The binder covered a broad surface of the acyl-coenzyme A thioesterase THEM4 from a Hydrogenedentes bacterium. That surface ran from the strands at the start of the target's chain, across a central helix and the loop after it, to the helices near its end.

Target sequence: MRVAYFLRESDAVVCARAWFGWAAEGPPGHAHGGSILTVLDEVMGMATWCAGYLAIAASVTAHFRKKIPLGTDTTVEARVCRTERRKIYTQAALCDLRGKSLFAEAEGLYVMQDIERFGGDKTLRKVLQEQQKK

Starting binder, a helical miniprotein of 85 residues: SALEAFAEKSGNSPHALLRFMRRVGRRMLKRMKEEEGEEEEEISEEEEERIIRILTALLIKKFGKFFPNSEEVLKLFVKEVLESQ

Computed backbone of the complex, before any changes:
């Protein structure tokens, strides 16, 4: 599975292009629901970051509308819909490139994190050490 | 449009992802400064590097197996940060 991101400044929508290959197979010839959910969560989470909030998912609800054949290029759009104190509510839709087919959609609840709790080199050092062992 | 520009530059380039993460990091820092009443304060290179390190590490740790370019982004980020001075 491949995903690439950008920000649409006019309406603060995170846009992504996602491709589901053979490794993402669930039903024969189609993308696994778990892989689809992962993409939806990732893009919605990125939408909270682009809105200026470091947030982590508390719940994600996905609606699978249409099976996605493997090898299909898709687009995902996600946005922050509203905020309530530390809660951030998001929405996402996953479509084909032309927007003719709605494959899936989701709603998410994300909770703001204190960025200072993620600070420091310890996390980065750990990731780098894991990469160097390979 | 931004979508069309992305399609022309597609392929999950480490440099494109790093630029995106920088934009995201700067937006986070701006919001934090506005919340603290310090919105006129400029974002330092140290602040930017710190937020980018955090966001990149979180991206790799949480989503690394689903982002084929995430390791390349971390390597590029580390190289640029460590060699900037």
């Amino acid at each position: 599975m491949r995903v690439a991101y950008f920000l649409r400044e006019s309406d603060a929508v995170v846009c992504a292009r996602a491709w589901f290959g053979w490794a993402a197979e669930g039903p024969p010839g189609h993308a696994h629901g778990g892989s689809i959910l992962t993409v939806l969560d990732e893009v919605m989470g990125m939408a909270t970051w682009c809105a200026g909030y470091l947030a982590i998912a508390a719940s994600v609800t996905a609606h699978f509308r249409k099976k996605i054949p493997l090898g299909t290029d898709t687009t995902v759009e996600a946005r922050v819909c509203r905020t309530e104190r530390r809660k951030i509510y998001t929405q996402a839709a996953l479509c084909d490139l032309r927007g003719k087919s709605l494959f899936a959609e989701a709603e998410g609840l994300y909770v703001m994190q204190d960025i200072e709790r993620f600070g420091g080199d310890k996390t980065l050092r750990k990731v780098l050490q894991e990469q160097q062992k390979k | 449009s931004a979508l069309e520009a992305f399609a022309e530059k597609s392929g999950n380039s480490p440099h494109a992802l790093l630029r995106f993460m920088r934009r995201v990091g700067r937006r986070m820092l701006k919001r934090m400064k506005e919340e603290e009443g310090e919105e006129e304060e400029e974002i330092s290179e140290e602040e930017e590097e710190r937020i980018i390190r955090i966001l990149t590490a979180l991206l790799i740790k949480k989503f690394g197996k689903f982002f084929p370019n995430s390791e390349e982004v971390l390597k590029l980020f580390v190289k640029e940060v460590l060699e900037s001075q």

Every structure here, and every gain, loss or lack of change, is a computed estimate with no measurement behind it. Each variant was built on the best design so far, the working design, and compared with it. Mutations always refer to the binder.

The first variant was A2->D/M28->L. A2 had no stable contact with the target, while M28, in the binder's second helix, lay against target W49, G52 and L54. The variant ranked higher and became the working design. Leucine kept those partners and added target Y53, although a few contacts elsewhere lapsed. Its compact, branched side chain may have suited this hydrophobic patch, but D2, still without a partner, could also have contributed.

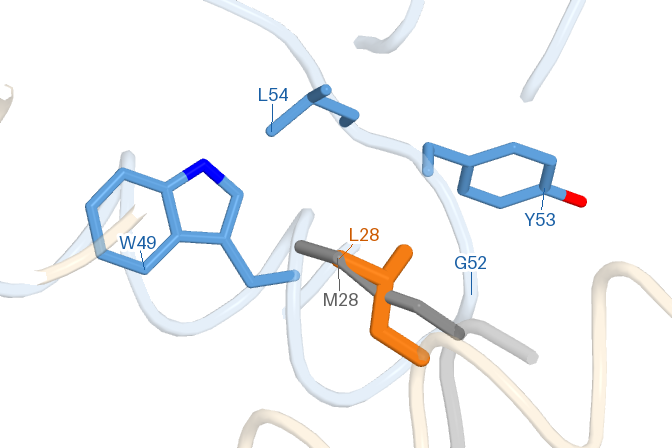
M28->L beside target W49, G52, Y53 and L54, with the old side chain gray, the new one orange and the target's residues blue. Throughout, dashed lines are the polar contacts of just the one model drawn; only those that persist from model to model count as bonds in the text.

In R23->G/L59->Y, the second helix gave up an arginine that formed a salt bridge with target E9, and the third a leucine that grazed target E42 and M46. This variant was less likely to bind, by the model, and had no reliable placement on the target. Glycine cannot form that bridge and tends to destabilize helices, while tyrosine needs extra room, so either could have been responsible.

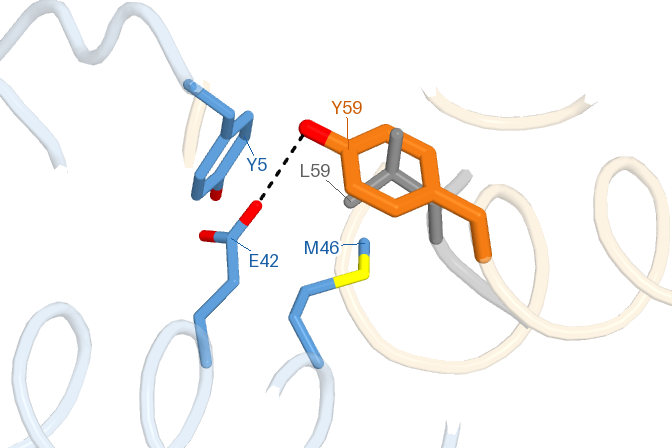
L59->Y with target Y5, E42 and M46.

S10->M/V24->F changed a first-helix serine that brushed target A4 and a valine nestled against target W49 and C50. It ranked far worse. The model could not settle on a binding arrangement, so the cause was uncertain, though a phenyl ring may have been too large for the valine's space.

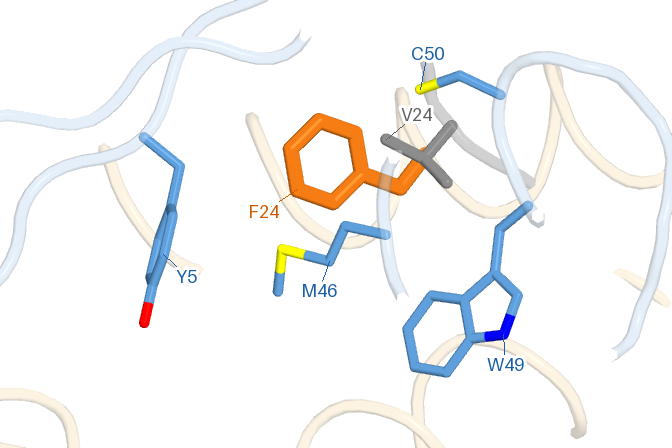
V24->F with target Y5, M46, W49 and C50.

Next came R31->F/F63->V. R31 rested on the target loop at A51 and G52, and F63, in the third helix, on target E42. The pair was expected to reduce affinity sharply, and no dependable complex emerged. Exchanging a flexible, charged side chain for a rigid ring may have hurt at one site, or shrinking a ring to valine at the other.

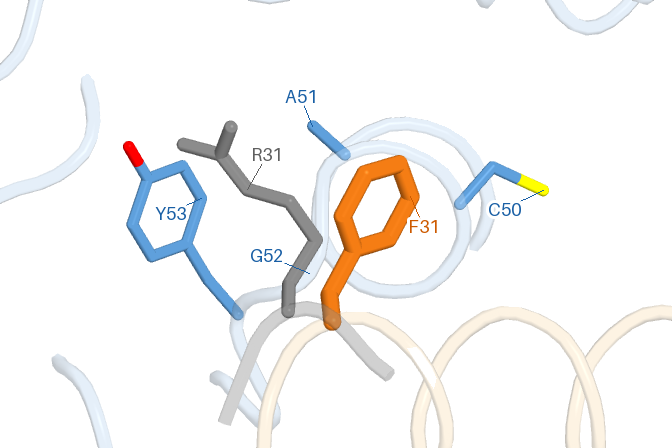
R31->F with target C50, A51, G52 and Y53.

L3->N/K62->R/F66->H/P68->V followed. L3 had no lasting target contact, and K62 only skimmed target D41 and A57. In the loop after the third helix, F66 leaned on target T38 and P68 brushed target M1. The variant ranked far higher, and all four mutations were carried forward.

R62 now formed a salt bridge with target D41 and lay against target A57. H66 sat lightly by target M1, T38 and E42, while N3 and V68 had no steady partners. Binder L59 also settled onto target M46 and W49, and the backbone of binder F67 gained a hydrogen bond to target Y5. Arginine's broad charged tip pairs well with a carboxylate, making the bridge a plausible cause, but the gain belonged to the whole set.

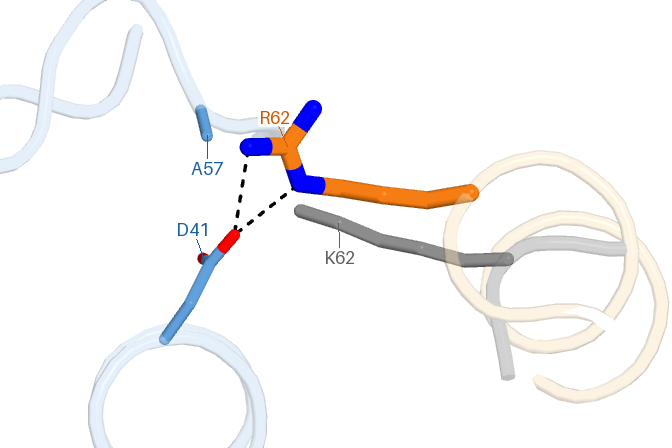
K62->R with target D41 and A57.

R23->Y/R62->D/F67->I/K75->Y altered that bridging arginine, along with R23, which lay on target L7, and F67, whose backbone hydrogen-bonded to target Y5 and E42. K75, in the fourth helix, grazed target Q132. The result ranked lower. Y23 still reached target L7 and Y75 met target L128 and Q131, but D62 had no stable contact and I67 only brushed the target. Aspartate would be unwelcome near the target's acidic D41 and E42, which may have compounded the loosening of the loop.

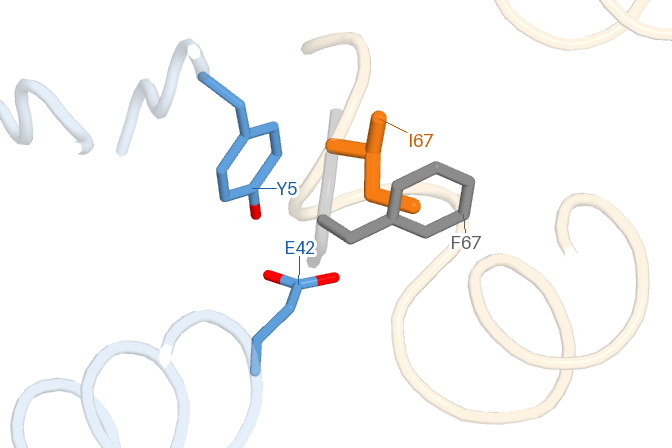
F67->I with target Y5 and E42.

R53->L/L55->E acted on the third helix, where R53 paired with target D121 and leaned on target L124, and L55 rested on target W49. By the model, binding became much less likely, with no trustworthy docked structure. The likely costs were a lost charge pair and a carboxylate pressed against a tryptophan ring.

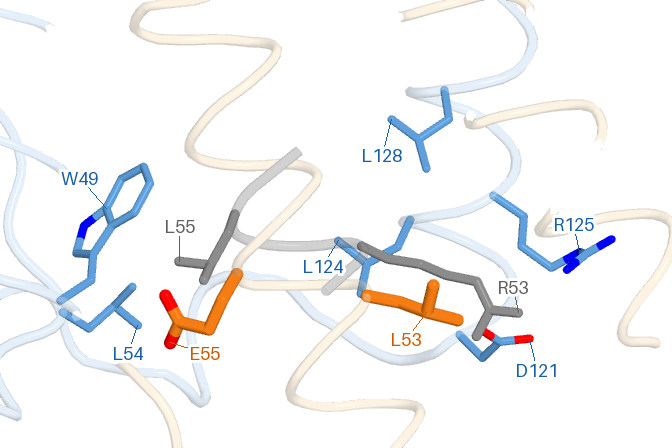
R53->L/L55->E with target W49, L54, D121, L124, R125 and L128.

Before R31->H/L58->F, R31 hydrogen-bonded to the backbone of target C50 and touched A51 and G52, while L58 sat among target W49, I56 and F118. The variant ranked much lower. The binder shifted, with H31 bonding to the backbone of target A51 and F58 lying on target L54 and F118. Binder F20 lost its hold on target Y5, F6 and M46. The larger ring at 58 may have levered the binder out of place, though the shorter histidine could also have moved it.

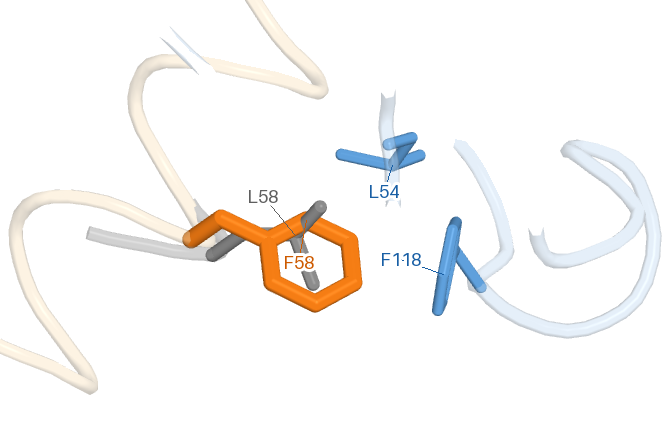
L58->F with target L54 and F118.

A7->F/V78->Y enlarged a first-helix alanine that brushed target W19 and a fourth-helix valine that lay on target L128. A large drop in affinity was predicted. F7 reached target A4 and Y78 stayed on L128, but binder F67 lost its backbone bond to target Y5, and binder N69 left target R2. Added bulk may have disturbed the loop indirectly; the local contacts offered little explanation.

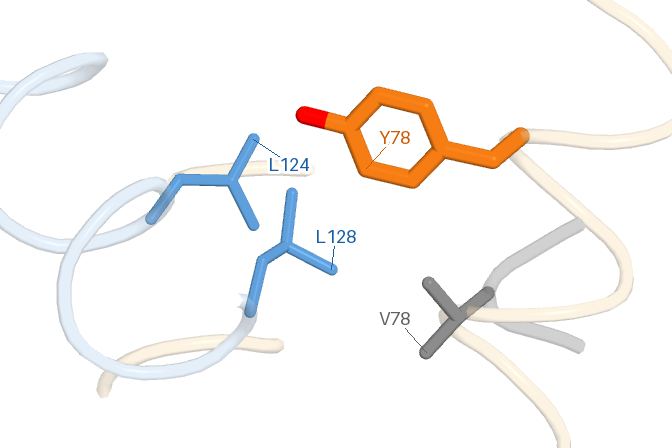
V78->Y with target L124 and L128.

F20->H/R27->K changed the second helix. F20 lay among target Y5, F6, L7 and M46, and R27 against target A12 and C50. This variant ranked far worse. The binder adopted a different orientation, with H20 on target L7 and E9, and K27 only skimming target A51 and G52. A smaller, polar ring was probably a poor match for the hydrophobic hollow, although the lysine's share remained unknown.

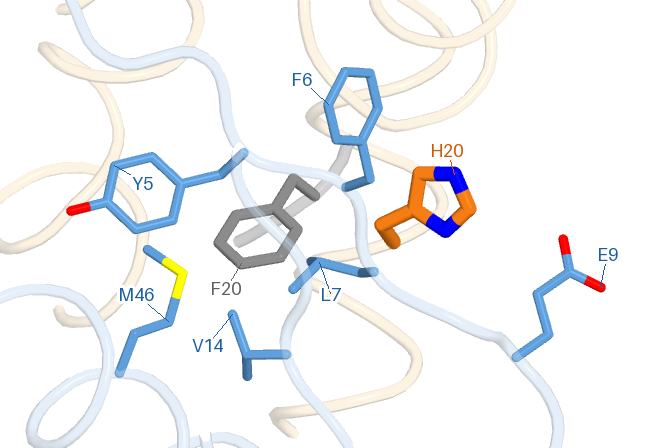
F20->H with target Y5, F6, L7, E9, V14 and M46.

In F6->L/I54->E, the binder's F6 had grazed target W19, and its I54 had sat against target L54, I115 and F118. The model judged the variant far less likely to bind. L6 had no steady partner, and E54 ended up beside the like charge of target D121. The binder moved, breaking the bridge from its R53 to D121 and pulling its L55 off target W49. Placing an acid in a hydrophobic patch next to another acid was the probable fault.

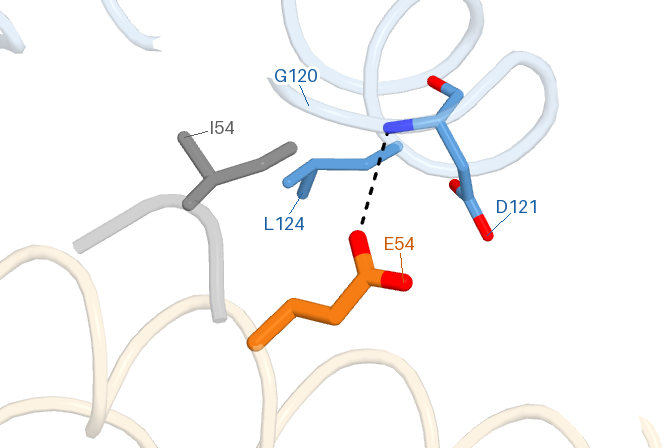
I54->E with target G120, D121 and L124.

L59->Y/F67->L replaced the leucine now resting on target M46 and W49 and the phenylalanine whose backbone bonded to target Y5 and E42. It ranked worse. Y59 touched target Y5, E42 and M46 but not W49, and L67 lay on target M1 without the backbone bonds. Both aliphatic replacements at 67 had lost those bonds, suggesting that the ring helped position the loop. Tyrosine at 59, however, had also appeared in two setbacks.

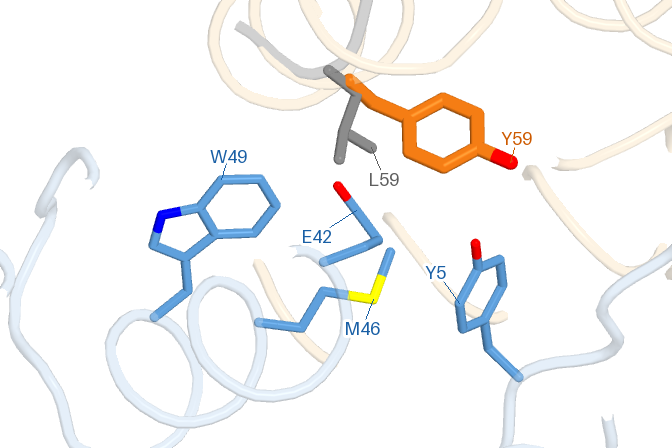
L59->Y with target Y5, E42, M46 and W49.

I54->V/K75->T shortened both the isoleucine against target L54, I115 and F118 and the lysine near target Q132. The combination was expected to reduce affinity. T75 hydrogen-bonded to target Q131, but the binder slid, bringing V54 to target G120, D121 and L124. Binder R50 took over the D121 bridge from R53. As with glutamate, position 54 had left its hydrophobic patch, hinting that isoleucine's full bulk helped hold the helix in register.

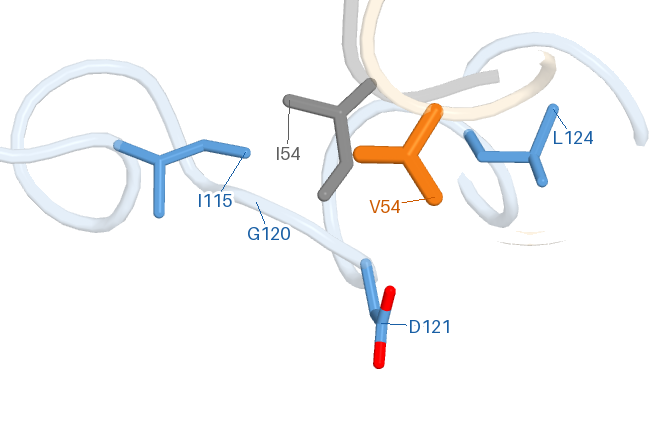
I54->V with target I115, G120, D121 and L124.

R31->I/F63->L revisited the arginine bonded to the backbone of target C50 and the phenylalanine now spread over target T38, D41 and E42. It ranked far lower. I31 still touched target A51 and G52 but could not donate the hydrogen bond, L63 merely brushed target E42, and binder F67 lost its bond to target Y5. Arginine's polar reach and phenylalanine's broad face may both have mattered, though neither was changed alone.

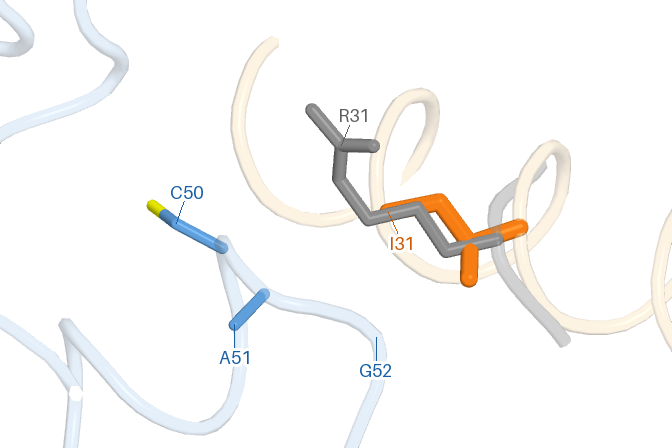
R31->I with target C50, A51 and G52.

F6->L/E35->T changed the phenylalanine that grazed target W19 and a second-helix glutamate with no stable target contact. This pair was expected to enhance affinity and entered the working design. Neither new residue held a contact, and binder K61 coming to rest on target T123 did little to explain the gain. The result did strengthen the suspicion that I54->E had caused the earlier loss involving F6->L.

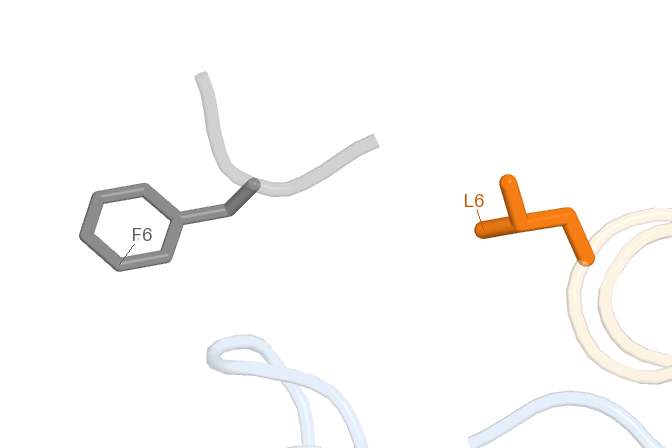
F6->L, with no target residue near enough to be drawn.

K61->M/F77->L replaced that lysine on target T123 and a fourth-helix phenylalanine without a steady target partner. The variant ranked lower. M61 only skimmed target F118 and V127, L77 remained unengaged, and binder R53 and T56 lost target L124. Lysine may have suited this site better, or F77 may have supported the binder's own fold.

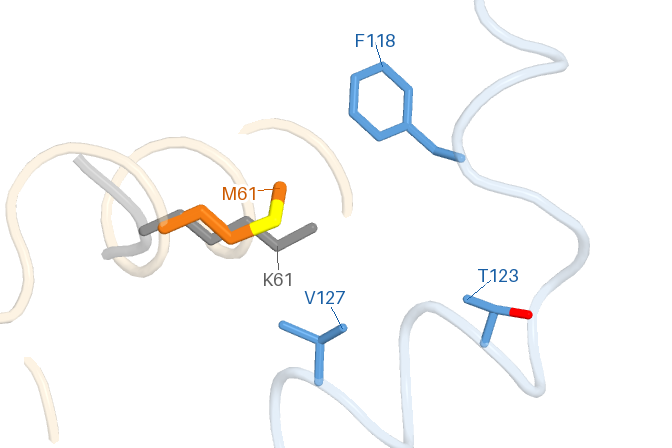
K61->M with target F118, T123 and V127.

K61->L/K75->W changed the same lysine together with K75, which lightly touched target V127, L128 and Q131. Binding was much less likely, by the model. Both new side chains just grazed target V127, and the binder shifted, losing contacts with target Y5, L7 and W19 across the interface. Neither hydrophobic replacement at 61 had kept T123, and tryptophan's bulk may have added to the disruption.

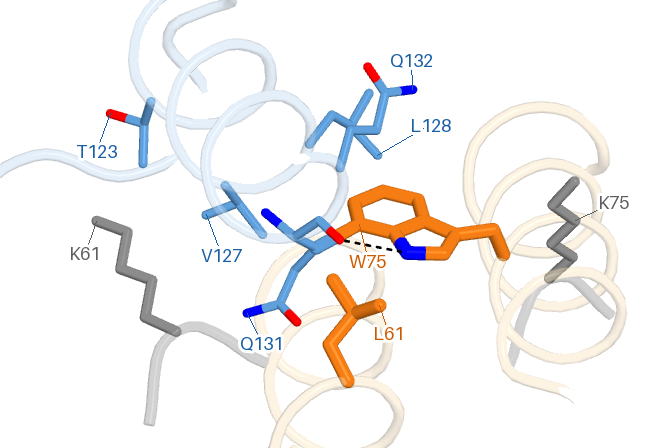
K61->L/K75->W with target T123, V127, L128, Q131 and Q132.

The best design overall carried A2->D/L3->N/F6->L/M28->L/E35->T/K62->R/F66->H/P68->V. It ranked far above the start, with a confidently predicted interface.

Final binder sequence: SDNEALAEKSGNSPHALLRFMRRVGRRLLKRMKETEGEEEEEISEEEEERIIRILTALLIKRFGKHFVNSEEVLKLFVKEVLESQ

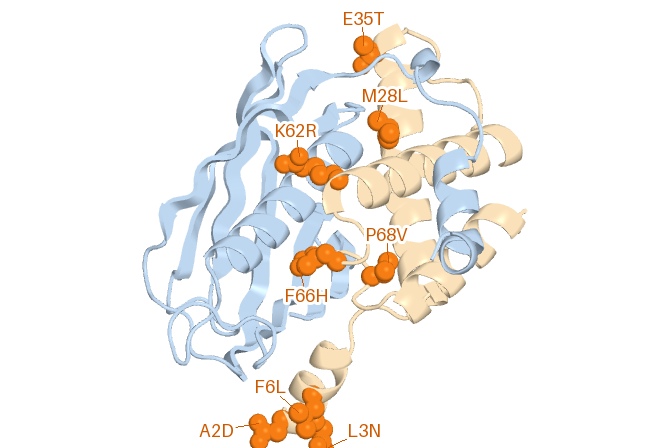
The whole final complex, with the target pale blue, the binder pale orange and the side chains that differ from the start as orange spheres.

Because mutations always came in groups, preferences at single positions remained inferences. The predictions favored a closely fitted hydrophobic center: binder V24, L28, L55, L58 and L59 around target W49, binder F20 against target Y5, F6, L7 and M46, and binder I54 against target I115 and F118. They also favored phenylalanine at binder 63, over target T38, D41 and E42, and at 67, beside target Y5.

Around that center, the model preferred long, basic side chains: binder R23, R53 and R62 paired with target E9, D121 and D41, respectively, binder R31 along the target loop at A51 and G52, and binder K61 on target T123. Changes to avoid, on these predictions, were acids at binder 54, 55 or 62, aromatic rings in place of the aliphatic residues at 24, 58, 59 or 78, and trading those basic residues for hydrophobic ones.